# Designing an antibody Fv against probable enoyl-CoA hydratase 1

The target is probable enoyl-CoA hydratase 1 from Alphaproteobacteria: MKRLPNTPPRLLFPDQLPALAGTELGRSAWHEIPQALIDDFAAINGDDQWIHVDTARADRERGGTIAHAFLVLSLMSAMTREIARYQGISHGFNYGFDQLRFTSPVPCGARIRLIETLASVERRQAGLLVRRNCVVEVENQERPAVVCDWLILLVTAA

Starting Fv, with VH and VL each numbered sequentially: VH: QVQLVQSGAEVKKPGASVKVSCKASGYTSTSYYLNWMRQAPGQGLEWMGWIFNFLYLTTYADKFQGRVTFTLDTSISTAYMELSRLRSDDTAVYYCARLHDGSPKSKDYWGQGTLVTVSS VL: DVVMTQSPLSLPVTLGQPASISCRSSQSVVFINGQNKLHWYLQKPGQSPQLLIYLASNRYSGVPDRFSGSGSGTDFTLKISRVEAEDVGVYYCMQYNGLPYTFGQGTKLEIK

Here is the predicted structure of the unmutated complex.
Amino acid sequence: MKRLPNTPPRLLFPDQLPALAGTELGRSAWHEIPQALIDDFAAINGDDQWIHVDTARADRERGGTIAHAFLVLSLMSAMTREIARYQGISHGFNYGFDQLRFTSPVPCGARIRLIETLASVERRQAGLLVRRNCVVEVENQERPAVVCDWLILLVTAA
Amino acid sequence: QVQLVQSGAEVKKPGASVKVSCKASGYTSTSYYLNWMRQAPGQGLEWMGWIFNFLYLTTYADKFQGRVTFTLDTSISTAYMELSRLRSDDTAVYYCARLHDGSPKSKDYWGQGTLVTVSS
Amino acid sequence: DVVMTQSPLSLPVTLGQPASISCRSSQSVVFINGQNKLHWYLQKPGQSPQLLIYLASNRYSGVPDRFSGSGSGTDFTLKISRVEAEDVGVYYCMQYNGLPYTFGQGTKLEIK
Repeated sequence: MKRLPNTPPRLLFPDQLPALAGTELGRSAWHEIPQALIDDFAAINGDDQWIHVDTARADRERGGTIAHAFLVLSLMSAMTREIARYQGISHGFNYGFDQLRFTSPVPCGARIRLIETLASVERRQAGLLVRRNCVVEVENQERPAVVCDWLILLVTAA
Repeated sequence: QVQLVQSGAEVKKPGASVKVSCKASGYTSTSYYLNWMRQAPGQGLEWMGWIFNFLYLTTYADKFQGRVTFTLDTSISTAYMELSRLRSDDTAVYYCARLHDGSPKSKDYWGQGTLVTVSS
Repeated sequence: DVVMTQSPLSLPVTLGQPASISCRSSQSVVFINGQNKLHWYLQKPGQSPQLLIYLASNRYSGVPDRFSGSGSGTDFTLKISRVEAEDVGVYYCMQYNGLPYTFGQGTKLEIK
């Protein structure tokens, strides 16, 4: 399935990356998190806690439901494609995270966006290990939903 | 004041394709499920599928799998439904809709409908 | 597929009298949180469907309080306590608990 972006992502080649260390790569668009998506995620991953899916109780007791932290984290995979596309590689592996924190809840209906800053690039035998400082912001909230370093291994030609 | 405004009526011959547009206006969510339904003359409502614009996920009812395609152009807040290899029993009013999802703050929006007539 | 069966399919009613429409699903429409993923719609002549009741029993914004929904699991009822001329149209139940989403056949309400 092809994505139709609002703003085209940056096209980044491995040899450009070291010079970009310390700079912001970009920001995704704002994306709303609807209850329908939260319900679908709950059905897939089995986390059916009332704070996510019991809209009547959550409205009464908390002012509304909240998205799963893991749903918000997983959506970074979609938002990162709005920021940058890595070229001249065989493929990329999602290598892991450092210092991952879920720093505030995301209310149902809130809008989120990803901001990525290139932190460092480390050469590995298979290619480049790229560290990105990531913040998932929530519109009109000072505290972000997610802060982390996100590592991807860009596998270059054999 | 969200509105879903659909493209105008179309007359098609059997074997052709039709592409119906659905433009969101007013304040709109950037991430939503957009459903497509149809209603043949004098008949009930039939769900065709949905597209989720943020993830570009699509689901098609089995009856339409292989003949229908949902697409989006987010730059103009417009969704499209294309139905191919038309036959006379595809004559219907086609609707786009954002359905209420159970949240107390959720809203239910339907387009005005697009009549597609398939005749030789 | 979840089959939604409405009865009656035709409902002539005298103005000011109550009306009741039944909707039965072939499978439970209860989501994992216990909510019934079932909506009721009215399609007035020449118009798009409009939502009346969401999650089986909640009146949508702007819907008059003469409309009420009840039921759970597989059996649901829409009631109009006092039918008015503006209530003429076709009523549909819709389930969205499972794919594909499915509608009942419709109940045509007419003033006799």

All structures and binding effects described here are computed rather than measured.

## VL K37R

Problem: Evaluate the effect of VL K37R on affinity for the target.

Solution: No discernible effect is predicted. The lysine, in CDR-L1, forms a salt bridge with target D39, and arginine preserves both the charge and the bridge. Elsewhere, VH S103 and VH P104 gain contact with target T55, while VH D101 loses a hydrogen bond to the backbone of target Q35. The starting design remains the incumbent, the best so far.

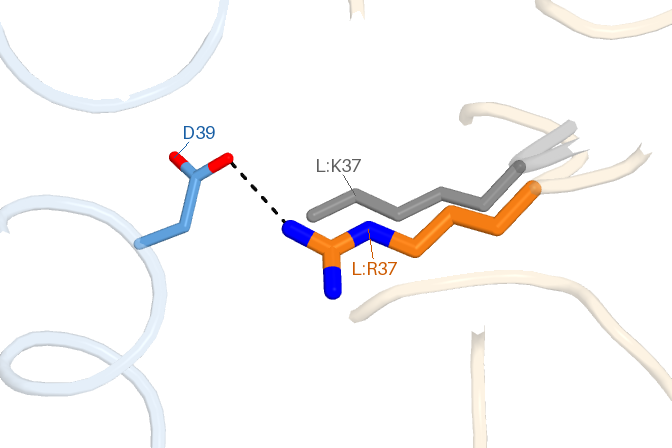
VL K37R beside target D39, with the old side chain gray, the new one orange and the target blue. Each close-up shows one of several predicted models, with close polar atoms joined by dashes; the text counts only contacts that most of the models share.

## VH Y56R

Problem: Does VH Y56R hurt binding?

Solution: No, it is predicted to help. The CDR-H2 tyrosine lies against target M1, K2 and R3, whereas arginine finds no lasting partner in this model, so the contacts do not explain the gain. This variant becomes the incumbent.

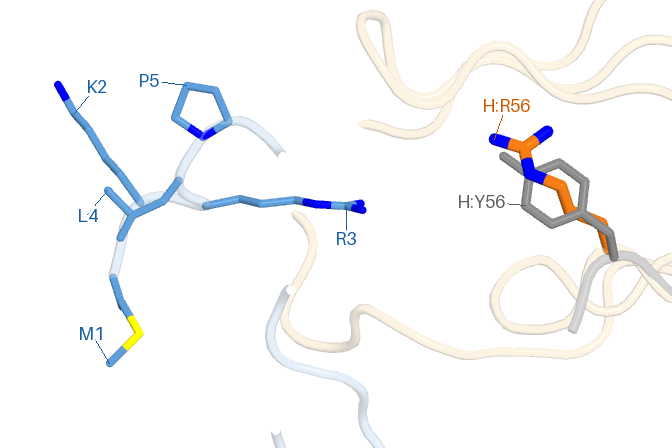
VH Y56R with target M1, K2, R3, L4 and P5.

## VH S31D

Problem: Does the VH S31D variant gain or lose affinity?

Solution: Neither; predicted affinity is about the same. The CDR-H1 serine touches target E32 and hydrogen-bonds to its backbone. Aspartate does likewise and adds packing and a hydrogen bond with target H31. However, the pose shifts and VH D101 loses its hydrogen bond to the backbone of target A36, perhaps offsetting the gain. The incumbent stays.

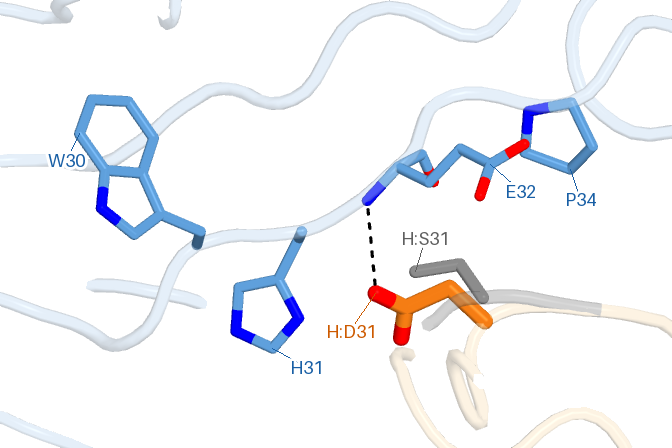
VH S31D with target W30, H31, E32 and P34.

## VH Y33L

Problem: In short, what is the expected effect of VH Y33L?

Solution: It is expected to diminish binding greatly. This CDR-H1 tyrosine rests on helical target residues A36 and L37 and hydrogen-bonds to target D40. With leucine, the Fv cannot be placed reliably on the target. Hydrophobicity alone apparently cannot replace the ring and its hydroxyl, and the swap is dropped.

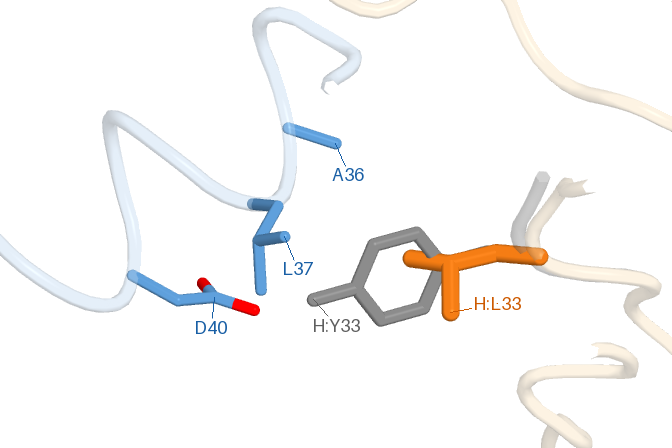
VH Y33L laid onto the earlier design's pose, with target A36, L37 and D40.

## VH S31R + VH Y33N

Problem: Characterise the effect of VH S31R + VH Y33N on binding.

Solution: Unfavourable: modelled binding suffers badly, and no dependable complex emerges. Within CDR-H1, arginine replaces a small serine against target E32, while asparagine is probably too short to reproduce tyrosine's contacts with target A36, L37 and D40. Their effects cannot be separated, and neither is kept.

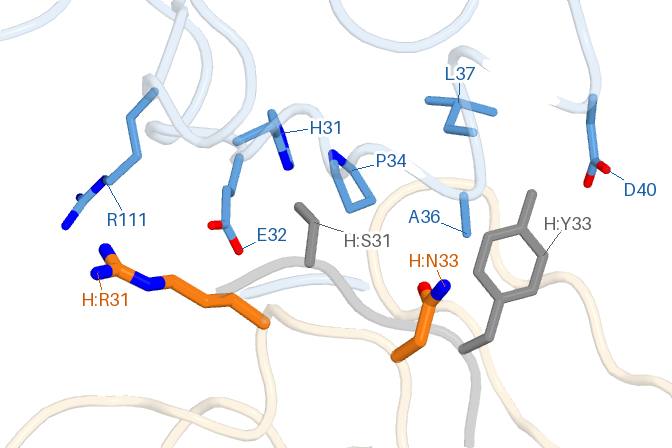
VH S31R + VH Y33N with target H31, E32, A36, L37 and D40 among the surrounding residues.

## VH D101R + VL N33H

Problem: A colleague asks whether VH D101R + VL N33H binds more strongly or more poorly than the incumbent. What is your opinion?

Solution: It is predicted to bind far more poorly. In the incumbent, VH D101 in CDR-H3 hydrogen-bonds to the backbone of target Q35 and A36, and VL N33 in CDR-L1 to that of target V53. The variant's placement is uncertain. Aspartate suits the exposed amides at the start of a helix, so charge reversal may be costly, though the bulkier histidine could also contribute. The incumbent stands.

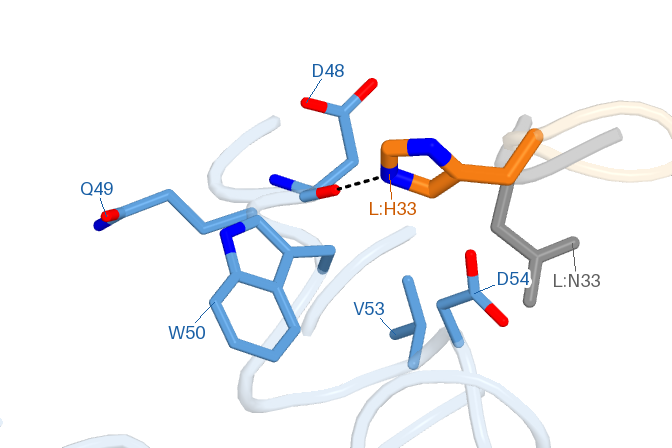
VL N33H with target D48, Q49, W50, V53 and D54.

## VL Q35F + VL K37Y

Problem: Evaluate how VL Q35F + VL K37Y affects affinity.

Solution: Computed affinity decreases sharply, leaving no trustworthy pose. Both swaps put aromatic rings at polar CDR-L1 contacts: phenylalanine cannot make glutamine's hydrogen bond to target T55, and tyrosine cannot make lysine's salt bridge with target D39. Either loss could matter, and the pair is discarded.

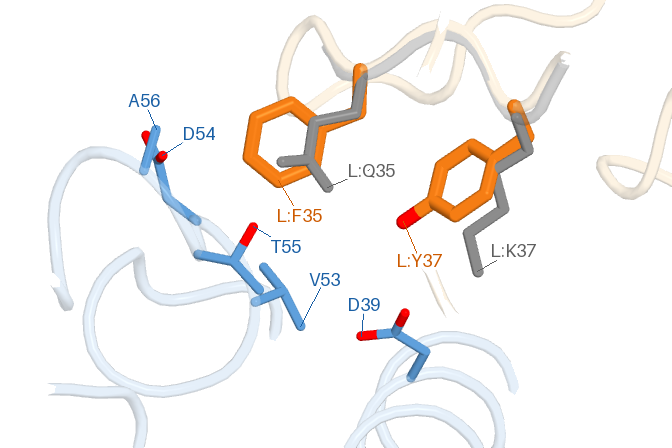
VL Q35F + VL K37Y laid onto the earlier design's pose, with target D39, V53, D54, T55 and A56.

## VH Y33W

Problem: Does VH Y33W hurt binding?

Solution: Yes, it is predicted to hurt severely, and the model settles on no clear arrangement. Tryptophan keeps this CDR-H1 position aromatic, but may be too large against target A36 and L37, and it lacks the hydroxyl for target D40. The tyrosine stays.

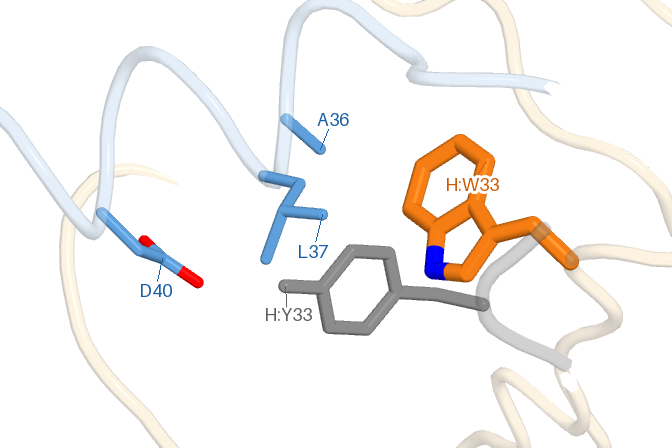
VH Y33W with target A36, L37 and D40.

## VL Q35Y

Problem: Say whether the VL Q35Y variant gains or loses affinity.

Solution: It gains predicted affinity. The CDR-L1 glutamine hydrogen-bonds to target T55; tyrosine instead bonds to target D54 and lies against it. Combining a broad ring with a hydrogen-bond donor plausibly suits this acidic loop residue. Other changes may contribute: target E32 gains a hydrogen bond from VH Y27 and a salt bridge with VH R98, and VL I32 reaches target A43. The new incumbent carries VH Y56R + VL Q35Y.

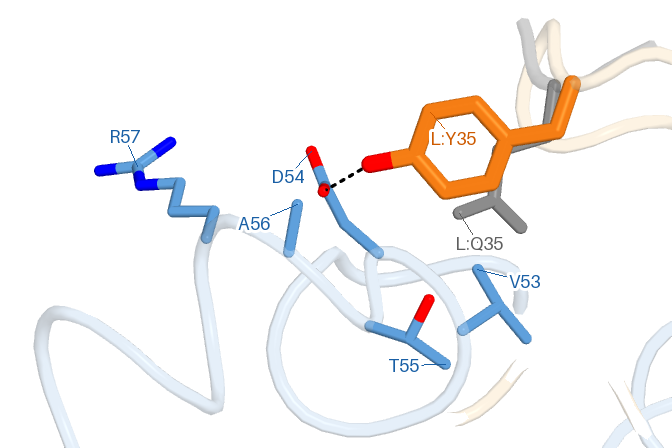
VL Q35Y with target V53, D54, T55, A56 and R57.

## VH R56Q + VL F31R

Problem: Briefly, what should VH R56Q + VL F31R do to binding?

Solution: The pair is expected to diminish it greatly, and yields no reliable pose. In the incumbent, VH R56 in CDR-H2 sits near the like-charged target R81, while VL F31 in CDR-L1 covers target D39 and A43. Glutamine should ease any repulsion, which makes the lost ring a plausible culprit, but neither swap is tested alone. Both are dropped.

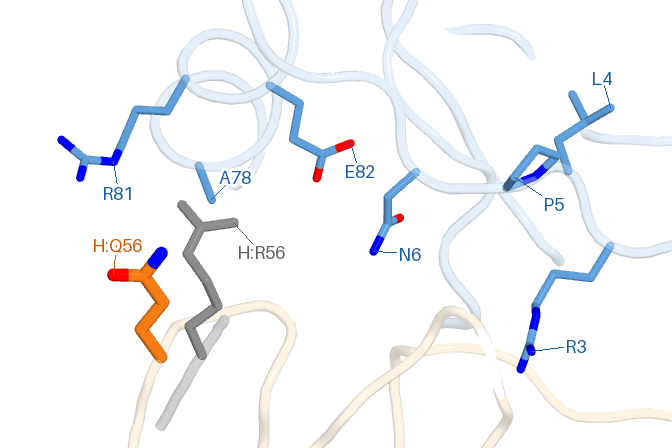
VH R56Q with target R3, L4, P5, N6, A78, R81 and E82.

## VH Y33V

Problem: Characterise the effect of VH Y33V on binding.

Solution: Unfavourable: predicted binding suffers heavily. The incumbent's CDR-H1 tyrosine now contacts target P34 and A36 and still hydrogen-bonds to target D40. Short, branched valine presumably cannot span this surface, and the variant has no convincing placement. The incumbent holds.

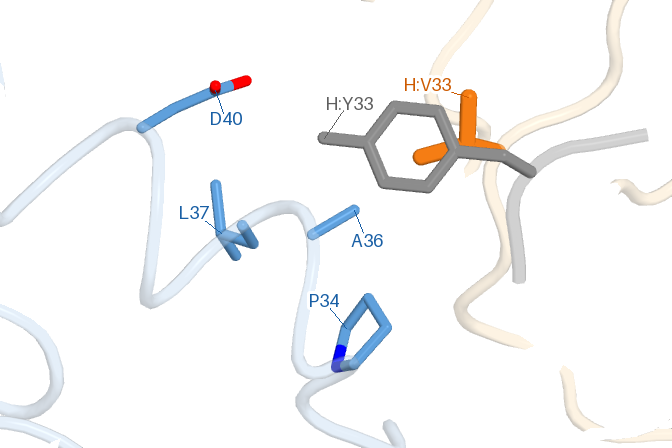
VH Y33V with target P34, A36, L37 and D40.

## VH I51Q + VL F31D

Problem: Your colleague wonders how VH I51Q + VL F31D compares with the incumbent. What would you say?

Solution: Modelled binding is much poorer, with the pose unresolved. VH I51 in CDR-H2 has no persistent target contact, though a polar replacement could unsettle the loop. In CDR-L1, aspartate removes the ring lying on target D39 and A43 and may repel the former. Either swap could be responsible, and neither is retained.

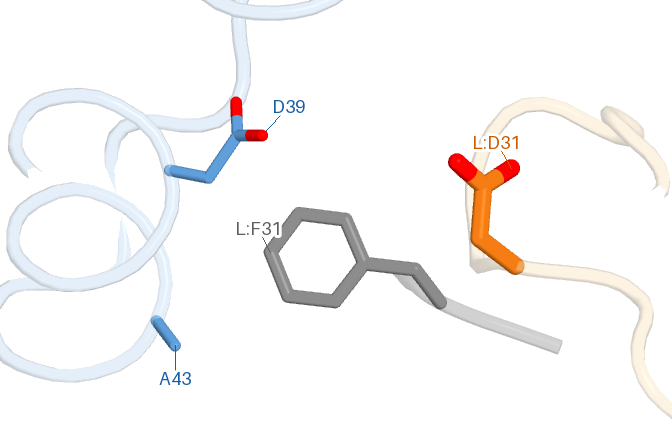
VL F31D with target D39 and A43.

## VH S31D + VL K37R

Problem: Evaluate the effect of VH S31D + VL K37R on affinity.

Solution: Predicted affinity increases. In CDR-H1, aspartate keeps serine's current contacts with target H31 and E32 and adds a hydrogen bond to the latter's backbone. In CDR-L1, arginine maintains the bridge to target D39. VH S29 gains packing against target E32, while VH R98 loses its salt bridge there.

Each swap is roughly neutral alone on an earlier incumbent, so the benefit may depend on their pairing or on the swaps adopted since. Both join the incumbent.

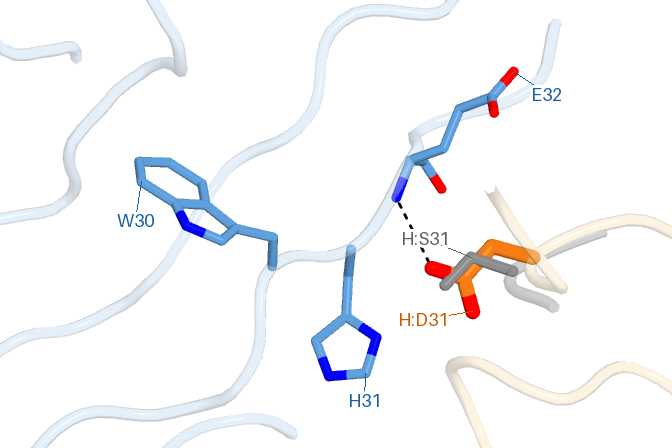
VH S31D with target W30, H31 and E32.

## VH Y33T + VL R37N

Problem: Does VH Y33T + VL R37N hurt binding?

Solution: Yes, computed binding is far weaker, and no credible complex forms in the model. Threonine removes the CDR-H1 ring resting on target A36, and neutral asparagine gives up the CDR-L1 salt bridge with target D39. Both losses may count. The incumbent is unchanged.

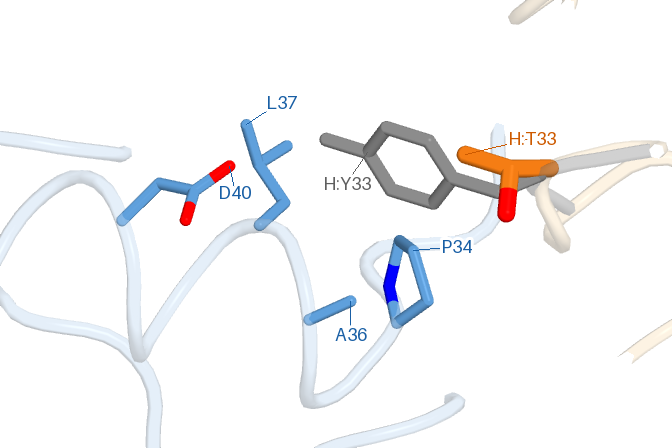
VH Y33T laid onto the earlier design's pose, with target P34, A36, L37 and D40.

## VL Y60D

Problem: Does the VL Y60D variant gain or lose affinity?

Solution: Neither; predicted affinity is essentially unchanged. At this CDR-L2 position, neither tyrosine nor aspartate engages the target consistently, which probably explains why so large a chemical change is tolerated. The swap is not carried forward.

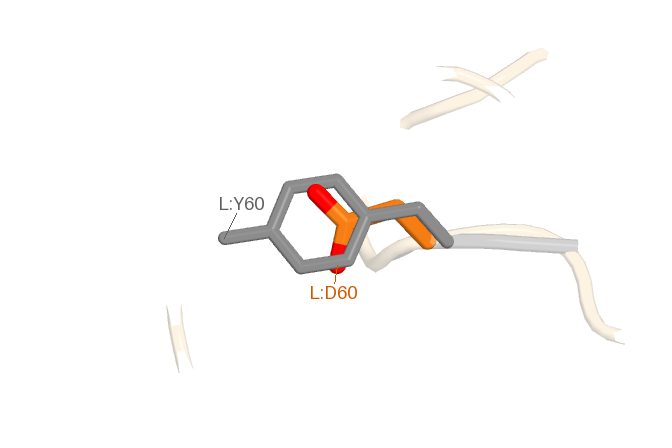
VL Y60D, with no target residue near enough to be drawn.

## What this target wants from a binder

The best design carries VH S31D + VH Y56R + VL Q35Y + VL K37R. Its interface is modelled with confidence, and it is predicted to bind far better than the start.

Final sequence: VH: QVQLVQSGAEVKKPGASVKVSCKASGYTSTDYYLNWMRQAPGQGLEWMGWIFNFLRLTTYADKFQGRVTFTLDTSISTAYMELSRLRSDDTAVYYCARLHDGSPKSKDYWGQGTLVTVSS VL: DVVMTQSPLSLPVTLGQPASISCRSSQSVVFINGYNRLHWYLQKPGQSPQLLIYLASNRYSGVPDRFSGSGSGTDFTLKISRVEAEDVGVYYCMQYNGLPYTFGQGTKLEIK

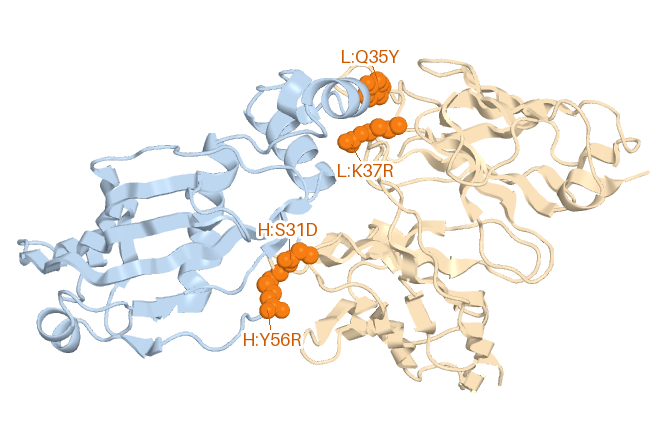
The whole final complex, with the target pale blue, the binder pale orange and the side chains that differ from the start as orange spheres.

The predictions favour keeping VH Y33 against the helix around target A36. Leucine, valine and tryptophan each fare far worse, as do pairs containing asparagine or threonine. Its hydrogen bond to target D40 is absent from the final model, so the ring's fit may matter more than that bond.

In CDR-L1, they favour tyrosine at VL 35 beside target D54, a positive side chain at VL 37 for target D39, and the ring of VL F31 over target D39 and A43. Keeping VL N33 and VH D101 also looks prudent. For all but VL 35, the evidence for what loss would cost comes only from paired swaps.

Aspartate at VH 31 is favoured near target H31 and E32, though its benefit appears only alongside other swaps. Arginine is preferred to tyrosine at VH 56, where it contacts target R3, L4 and N6 in the final model. VH F52, VH F54 and VH L55 together supply hydrophobic packing on target P34, L37, L75 and M79, but no variant tests them.

Overall, the predictions favour adding hydrogen bonds while preserving existing packing. They argue against replacing VH Y33, and against combinations that put a charge at VL 31, neutralise VL 37 or reverse the charge at VH 101.